Swapping residues in a nanobody against a Bacillota transcription activator

The target is an effector-binding transcription activator from Bacillota, or possibly one domain of it.

Target sequence: MLQEGAGIKRMPVLTVAYLNRKGPLDGLPAACRELYAWVKSRGYQVAGPPIGVYHSNPLDVPPQELLWEAQLPLKPGTPLSEPLNDGPGVKKVPAREVAYTFNRGAFTTVGAVMRALFAWIFANGYRLAGPAEEVYLNDLESTPIAEMETEVRFPIEKRVPRRS

Starting nanobody, numbered sequentially rather than by an antibody scheme: QVQLVETGGGLVQAGGSLRLSCAASGSIPNIYLAGWFRQAPGKEREFVATIRLFNGSPYYADSVKGRFTISRDNGKNMVYLQMHSLKPEDTAIYYCAASWNAYREIPEKYAYWGQGTQVTVSS

The two are predicted to dock like this:
């Protein structure tokens, strides 16, 4: 049940600093801290809130096997780069439609929100076009997880009409 | 990049009304809050009002509660500040501001700023 309802919006092309990680989601604040420090050391400019991208569904995979990505939006035109070892890189995320909602809470509550948003997406004639994203609207280091304000979103596309 | 342009400032007598508008353009989909701050000469920039763009929930500084109303029109990418019962103490440059985060009253947490519009309330 989506307490605040849901919407659809078009996201522009983003340039992001990013880190891929495997393991429990309680590592995500440390990954974001690493991204902020790396971005600062390179003289890049942050242009949006940190994002957790869930490449594995936390409801389907044990915590040690979760694949996820921390992202930090950057000023457009920031030079792209491949990661060195397991360190950060910079990439573009293509423009896309997303279905989105807002939530109070993060990490452990995201699975229920993802399930509810998926049901809304399907009911509205769409299908998923990529992994779930959780956008952290308060400081990850100083905000209790239960009080975190977050956006939860999925990339989407219209379902192919059935032939009758 | 988000660009913000304010309009609607001017001179008004005490007890009068003004409506400020803020037009937004650029990469708006990441914006969570939009609102207004003001700065009088010799004073620090102070919070006036902010609104959650998703659902229109407003939040006001105590000094303007009951006199000012913030609203938005997401279809037009507009945020409005309707000001009633204006006092000489409301004289300031009013700035539209927008944020991707949930910190409502802290100007340093707002990433995007307009250039400001002057409001002068004569006694």
């Amino acid at each position: 049940m989506l307490q605040e309802g849901a919407g659809i919006k078009r996201m522009p092309v983003l340039t992001v600093a990013y880190l891929n990680r495997k393991g429990p989601l309680d590592g995500l604040p440390a990954a974001c801290r690493e991204l902020y420090a790396w971005v600062k050391s390179r003289g890049y400019q942050v242009a949006g809130p940190p994002i957790g991208v869930y490449h594995s569904n936390p409801l389907d995979v044990p915590p040690q096997e979760l694949l996820w990505e921390a992202q930090l939006p950057l000023k457009p035109g920031t030079p792209l780069s491949e990661p060195l070892n397991d360190g950060p890189g910079v990439k573009k995320v293509p423009a896309r439609e997303v279905a989105y909602t807002f939530n109070r809470g993060a990490f452990t509550t995201v699975g229920a929100v993802m399930r509810a948003l998926f049901a809304w997406i399907f009911a509205n004639g769409y299908r998923l076009a990529g992994p779930a994203e959780e956008v952290y609207l308060n400081d990850l280091e100083s905000t209790p997880i239960a009080e975190m304000e977050t956006e939860v979103r999925f990339p989407i596309e219209k379902r192919v009409p059935r032939r009758s | 990049q988000v660009q913000l342009v304010e309009t609607g400032g001017g001179l008004v007598q005490a007890g009068g009304s003004l409506r400020l508008s803020c037009a937004a353009s650029g990469s708006i989909p990441n914006i969570y809050l939009a609102g207004w701050f003001r700065q009088a000469p010799g004073k620090e920039r102070e919070f006036v009002a902010t609104i959650r763009l998703f659902n229109g929930s407003p939040y006001y500084a105590d000094s303007v509660k009951g006199r000012f109303t913030i609203s938005r029109d997401n279809g037009k990418n507009m945020v409005y500040l309707q000001m009633h019962s204006l006092k000489p103490e409301d004289t300031a440059i009013y700035y539209c501001a927008a944020s991707w985060n949930a910190y409502r009253e802290i100007p340093e947490k707002y990433a995007y700023w307009g250039q400001g519009t002057q409001v002068t309330v004569s006694s």

All structures and binding changes described here are computational predictions, not experimental observations.

1. Q: Binder Ser27 grazes target Pro12, binder Tyr32 rests on target Phe102 and Leu137 and hydrogen-bonds to Glu149, and binder Arg52 salt-bridges target Glu4. Would Ser27→Trp/Tyr32→Arg/Arg52→Tyr be a gain or a loss for binding?

A: A large predicted loss, so the starting design remains the parent, the best design so far. The candidate cannot be placed reliably on the target, and no single swap can be blamed.

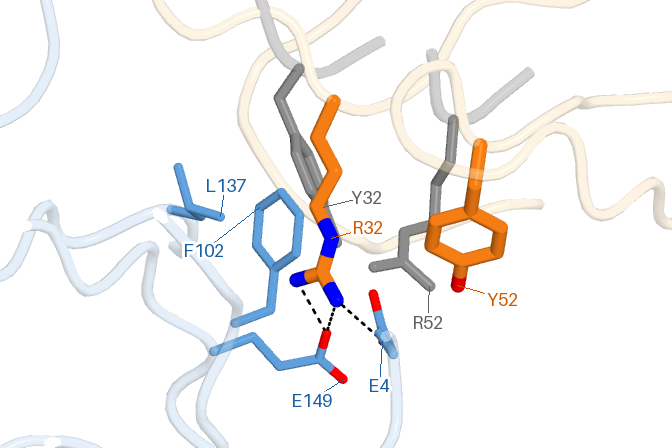
Tyr32→Arg/Arg52→Tyr, with old side chains gray, new ones orange, and target Glu4, Phe102, Leu137 and Glu149 blue. Here and below, any dashes link polar atoms that lie close in one sampled model; only those that persist from model to model count as bonds in the text.

2. Q: Binder Ala102 shares a backbone hydrogen bond with target Leu137 and touches both it and Glu149. Binder Tyr103 lies against target Asn138 and hydrogen-bonds to the Asp139 backbone, while binder Tyr112 has no lasting contact. Does Ala102→Ser/Tyr103→Phe/Tyr112→Asp weaken or strengthen the grip?

A: It greatly weakens the predicted grip, and the parent stays. No trustworthy bound arrangement emerges. Phenylalanine lacks tyrosine's hydrogen-bonding hydroxyl, but any of the swaps could be responsible.

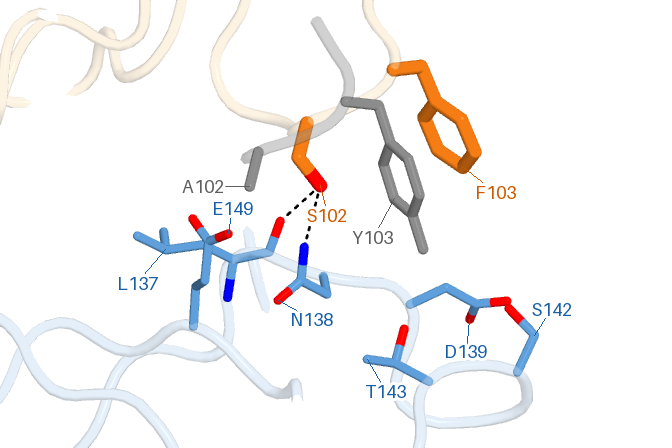
Ala102→Ser/Tyr103→Phe beside target Leu137, Asn138, Asp139 and Glu149.

3. Q: Does Tyr103→Glu, replacing the CDR3 ring that meets target Asn138 and Asp139, make this a weaker binder?

A: Yes, it is predicted to be weaker and is dropped. Glu103 holds no steady contact, and new packing of binder Asn30 against target Pro49 apparently does not compensate.

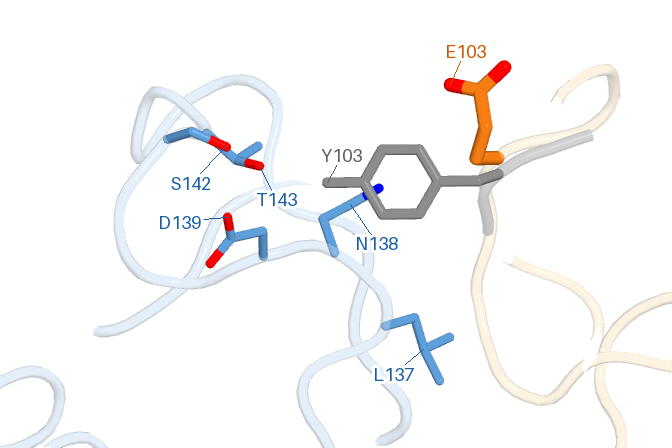
Tyr103→Glu near target Leu137, Asn138 and Asp139.

4. Q: Binder Tyr32, in CDR1, touches target Phe102, Leu137 and Glu149. Would Tyr32→His be a gain or a loss?

A: A computed loss, so Tyr32 stays. The candidate's placement is uncertain, but the smaller, more polar ring may be unable both to cover the hydrophobic pair and to reach Glu149.

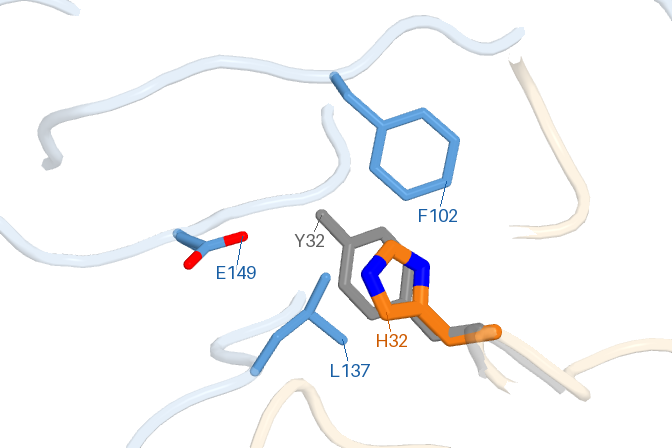
Tyr32→His with target Phe102, Leu137 and Glu149.

5. Q: Binder Ser27, in CDR1, only brushes target Pro12. Does Ser27→Pro loosen or tighten the grip?

A: It loosens the modelled grip and is not kept. Pro27 makes no lasting contact. So small a contact change explains little, though proline may constrain the loop unfavorably.

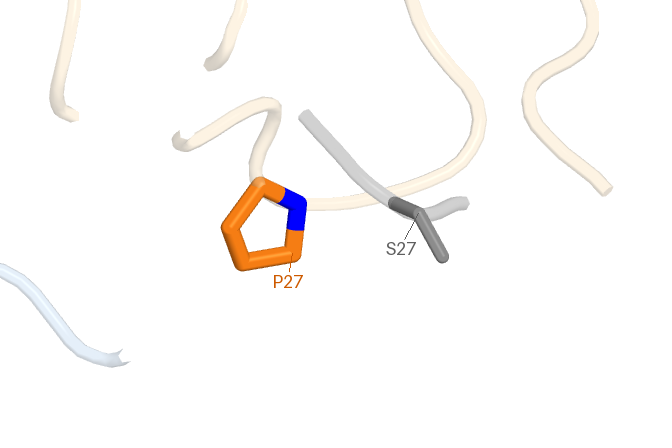
Ser27→Pro, with the old binder overlaid on the new pose and no target residue near enough to draw.

6. Q: Binder Trp100, in CDR3, lies across target Ala47, Gly48 and Pro49. Does Trp100→Met make this a weaker binder?

A: No, a stronger one by prediction, and it becomes the parent. Met100 touches only Gly48 here, so added contact is not the explanation. A flexible hydrophobic chain may fit this loop more easily than a bulky ring.

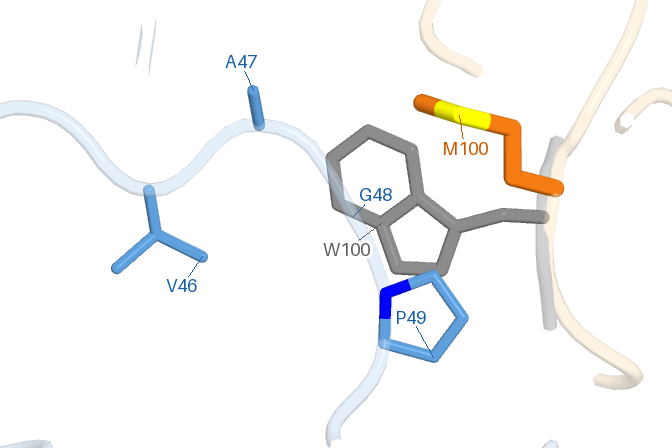
Trp100→Met beside target Val46, Ala47, Gly48 and Pro49.

7. Q: Binder Pro29, in CDR1, makes a backbone hydrogen bond to target Lys9. Binder Tyr103 engages target Asn138 and Asp139, while binder Glu105 has no steady partner. Would Pro29→Tyr/Tyr103→Glu/Glu105→Arg be a gain or a loss?

A: A predicted gain, and all three swaps carry forward. Tyr29 keeps the backbone bond and packs against target Met11, Pro12 and Leu14. Glu103 and Arg105 make no steady contact, and binder Asn30 loses a hydrogen bond to target Arg153. The added hydrophobic packing is a plausible cause, since Tyr103→Glu alone was unfavorable, but this candidate does not isolate it.

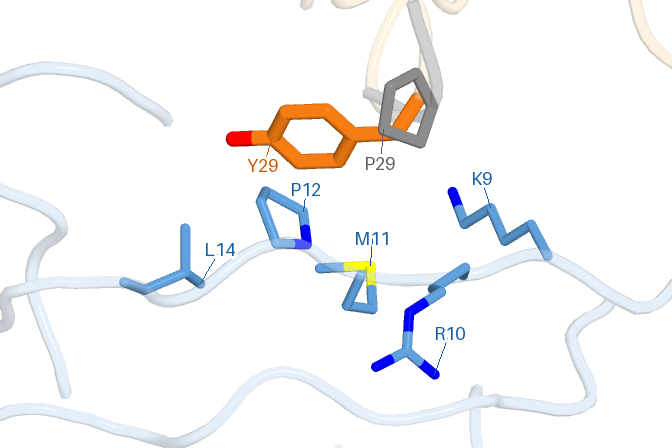
Pro29→Tyr with target Lys9, Met11, Pro12 and Leu14.

8. Q: Binder Tyr29 bonds to target Lys9 and covers Met11, Pro12 and Leu14. Binder Asn55, in CDR2, skims target Glu4, and binder Arg104 salt-bridges target Glu149. Does Tyr29→Ile/Asn55→Leu/Arg104→Lys weaken or strengthen the grip?

A: It sharply weakens the computed grip, so the parent stands. Ile29 retains only Met11 and Pro12, Leu55 meets target Glu4 and Phe102, and Lys104 keeps the salt bridge. The binder shifts: its Asn30 gains contact with target Ala47 through Pro49, but its Tyr32 loses the Glu149 bond and its Phe54 leaves target Glu4 and Gly5. These scattered losses probably outweigh the additions.

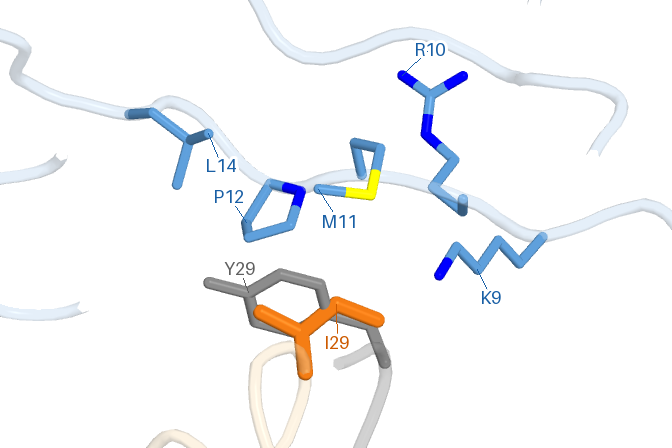
Tyr29→Ile near target Lys9, Met11, Pro12 and Leu14.

9. Q: Binder Asn30 has no steady contact, binder Tyr32 meets target Phe102, Leu137 and Glu149, and binder Met100 rests on target Gly48 and Pro49. Does Asn30→Glu/Tyr32→Asn/Met100→Val make this a weaker binder?

A: Yes, far weaker in the prediction, and it is discarded. There is no dependable complex to inspect. Losing the Tyr32 ring may contribute, but the swaps cannot be separated.

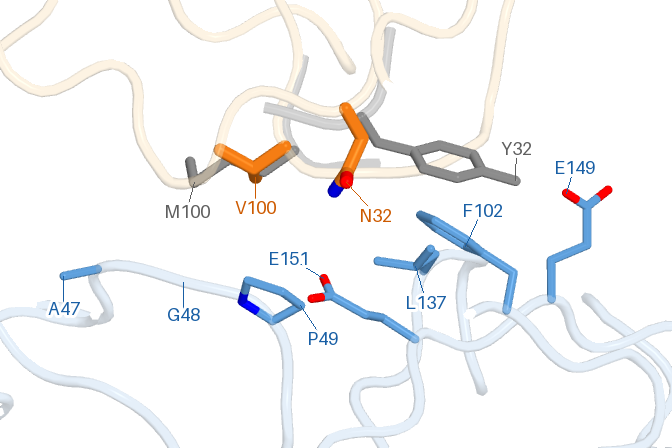
Tyr32→Asn/Met100→Val with target Gly48, Pro49, Phe102, Leu137 and Glu149.

10. Q: Binder Tyr29 bonds to target Lys9 and lies over Met11, Pro12 and Leu14. Would Tyr29→Leu be a gain or a loss?

A: A modelled loss, so Tyr29 stays. Leu29 preserves the backbone bond but loses the packing. Hydrophobicity alone seems insufficient without the ring's reach and broad face.

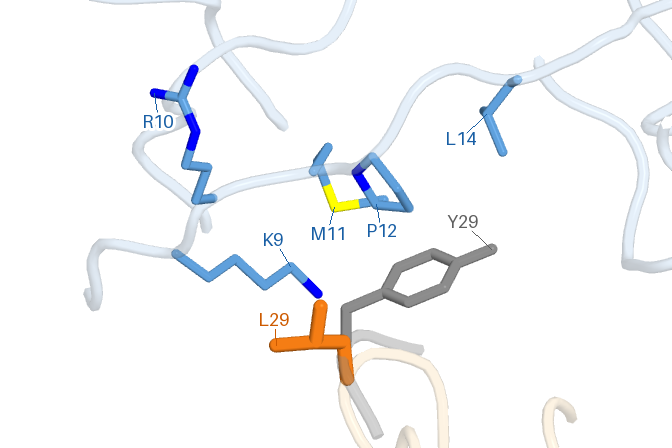
Tyr29→Leu beside target Lys9, Met11, Pro12 and Leu14.

11. Q: Binder Tyr32 sits against target Phe102 and Leu137 and hydrogen-bonds to Glu149. Does Tyr32→Leu weaken or strengthen the grip?

A: It weakens the predicted grip, leaving the parent in place. Leu32 keeps the packing but cannot make the hydrogen bond. Binder Arg52 switches from target Glu4 to Glu149, and binder Arg104 loses its salt bridge there. The tyrosine hydroxyl may therefore help organize the surrounding charges.

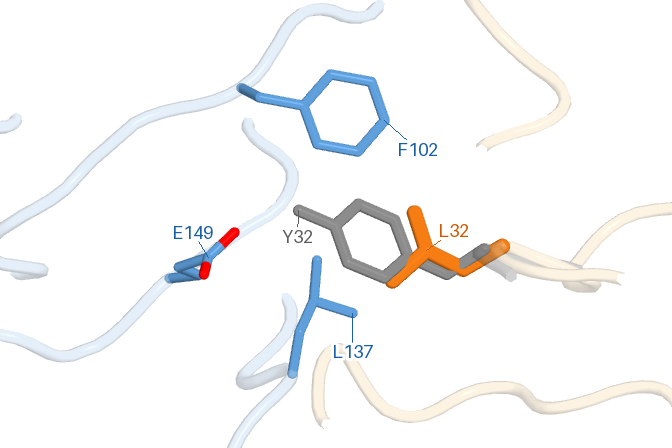
Tyr32→Leu with target Phe102, Leu137 and Glu149.

12. Q: Tyr29→Pro restores the starting residue where tyrosine meets target Lys9, Met11, Pro12 and Leu14. Does it make this a weaker binder?

A: Yes, weaker as computed, and it is not adopted. The Lys9 bond survives and binder Asn101 gains packing against target Leu137, but the ring's contacts vanish. This isolated reversal supports Tyr29 as a contributor to candidate 7's gain.

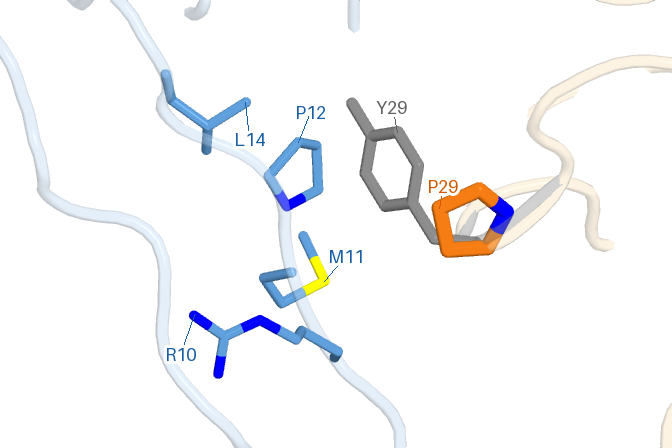
Tyr29→Pro near target Arg10, Met11, Pro12 and Leu14.

13. Q: Binder Asn101, in CDR3, hydrogen-bonds to the backbone of target Leu137. Would Asn101→Thr be a gain or a loss?

A: A predicted gain, making this the new parent. Thr101 gives up the bond and only grazes Leu137, so the contacts do not explain the result. Its branched side chain might steady the loop.

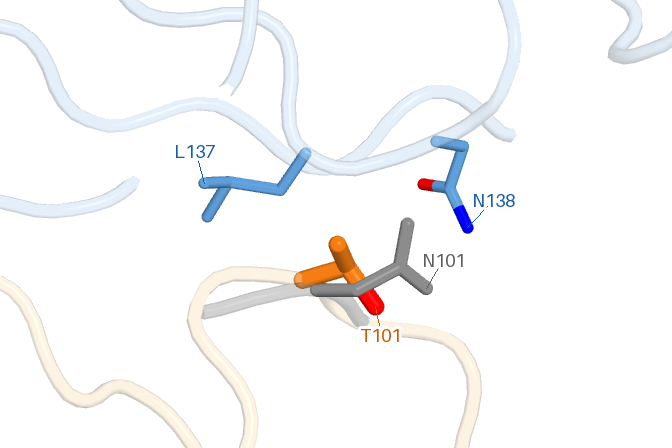
Asn101→Thr beside target Leu137 and Asn138.

14. Q: Binder Tyr29 now contacts target Lys9, Met11 and Pro12, while binder Arg52 and Arg104 salt-bridge target Glu4 and Glu149, respectively. Does Tyr29→Glu/Arg52→Thr/Arg104→Ala loosen or tighten the grip?

A: It greatly loosens the modelled grip, and the parent stays. Glu29 keeps Lys9 and Pro12 but loses Met11, and both salt bridges disappear. Binder Tyr32 loses its Glu149 bond, and binder Met100 leaves target Ala47. New hydrogen bonds from binder Asn30 and Asn55 to target Arg153 and Glu4 apparently cannot compensate. Removing positive charges opposite acidic residues is probably part of the cost.

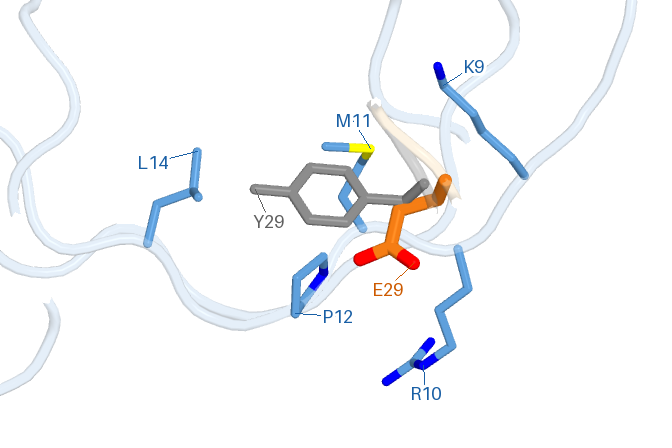
Tyr29→Glu with target Lys9, Met11, Pro12 and Leu14.

15. Q: Binder Met100 now spans target Ala47, Gly48 and Pro49. Does Met100→Trp make this a weaker binder?

A: Yes, it is expected to be weaker, so Met100 stays. Trp100 touches the same residues, while binder Tyr29 gains target Leu14 and binder Phe54 loses target Gly5. The preference matches candidate 6 and may reflect how the larger ring seats the binder.

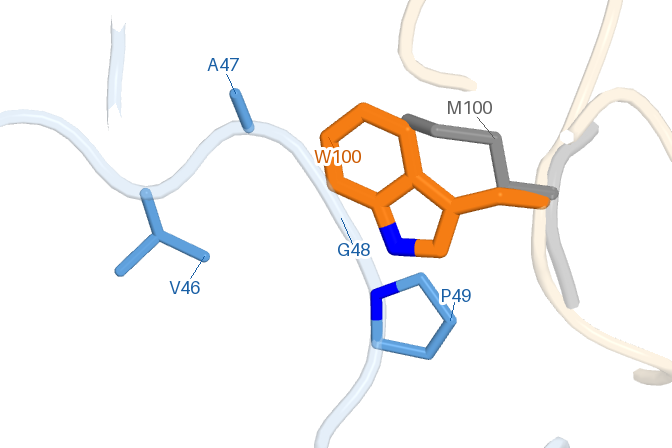
Met100→Trp near target Val46, Ala47, Gly48 and Pro49.

The best design is candidate 13, which carries Pro29→Tyr/Trp100→Met/Asn101→Thr/Tyr103→Glu/Glu105→Arg. It is predicted to bind far better than the start, with a confidently modelled interface.

Final sequence: QVQLVETGGGLVQAGGSLRLSCAASGSIYNIYLAGWFRQAPGKEREFVATIRLFNGSPYYADSVKGRFTISRDNGKNMVYLQMHSLKPEDTAIYYCAASMTAERRIPEKYAYWGQGTQVTVSS

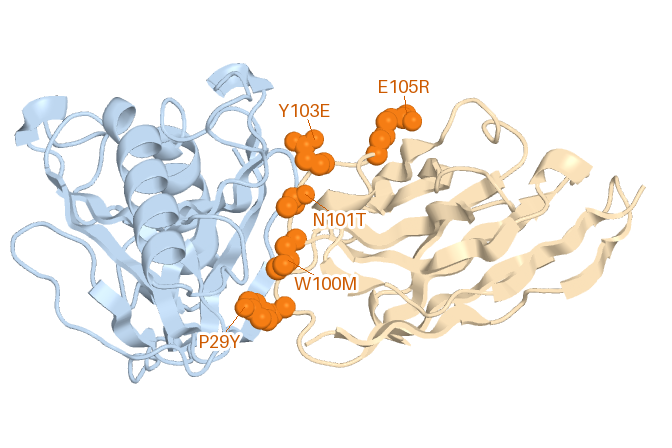
The whole final complex, with the target pale blue, the binder pale orange and side chains that differ from the start as orange spheres.

Against this target, the predictions favor two CDR1 tyrosines. Binder Tyr29 covers target Met11 and Pro12 while its backbone bonds to Lys9. Binder Tyr32 offers a ring to target Phe102 and Leu137 and a hydroxyl to Glu149. In CDR3, they favor flexible methionine over tryptophan at 100, facing target Ala47 through Pro49, and threonine over asparagine at 101.

The favored design also keeps contacts never tested singly. Binder Arg52 and Arg104 supply positive charge to target Glu4 and Glu149. The ring of binder Phe54 lies against target Glu4 through Ala6, Tyr100 and Phe102, and the small binder Ala102 pairs backbones with target Leu137. Binder Glu103 ends up hydrogen-bonded to target Asn138, but neither it nor binder Arg105 is shown to help by itself.

The predictions argue against proline at binder position 27, leucine or proline at 29, and histidine or leucine at 32. Removing both salt bridges also looks risky, although that evidence comes from a combined swap.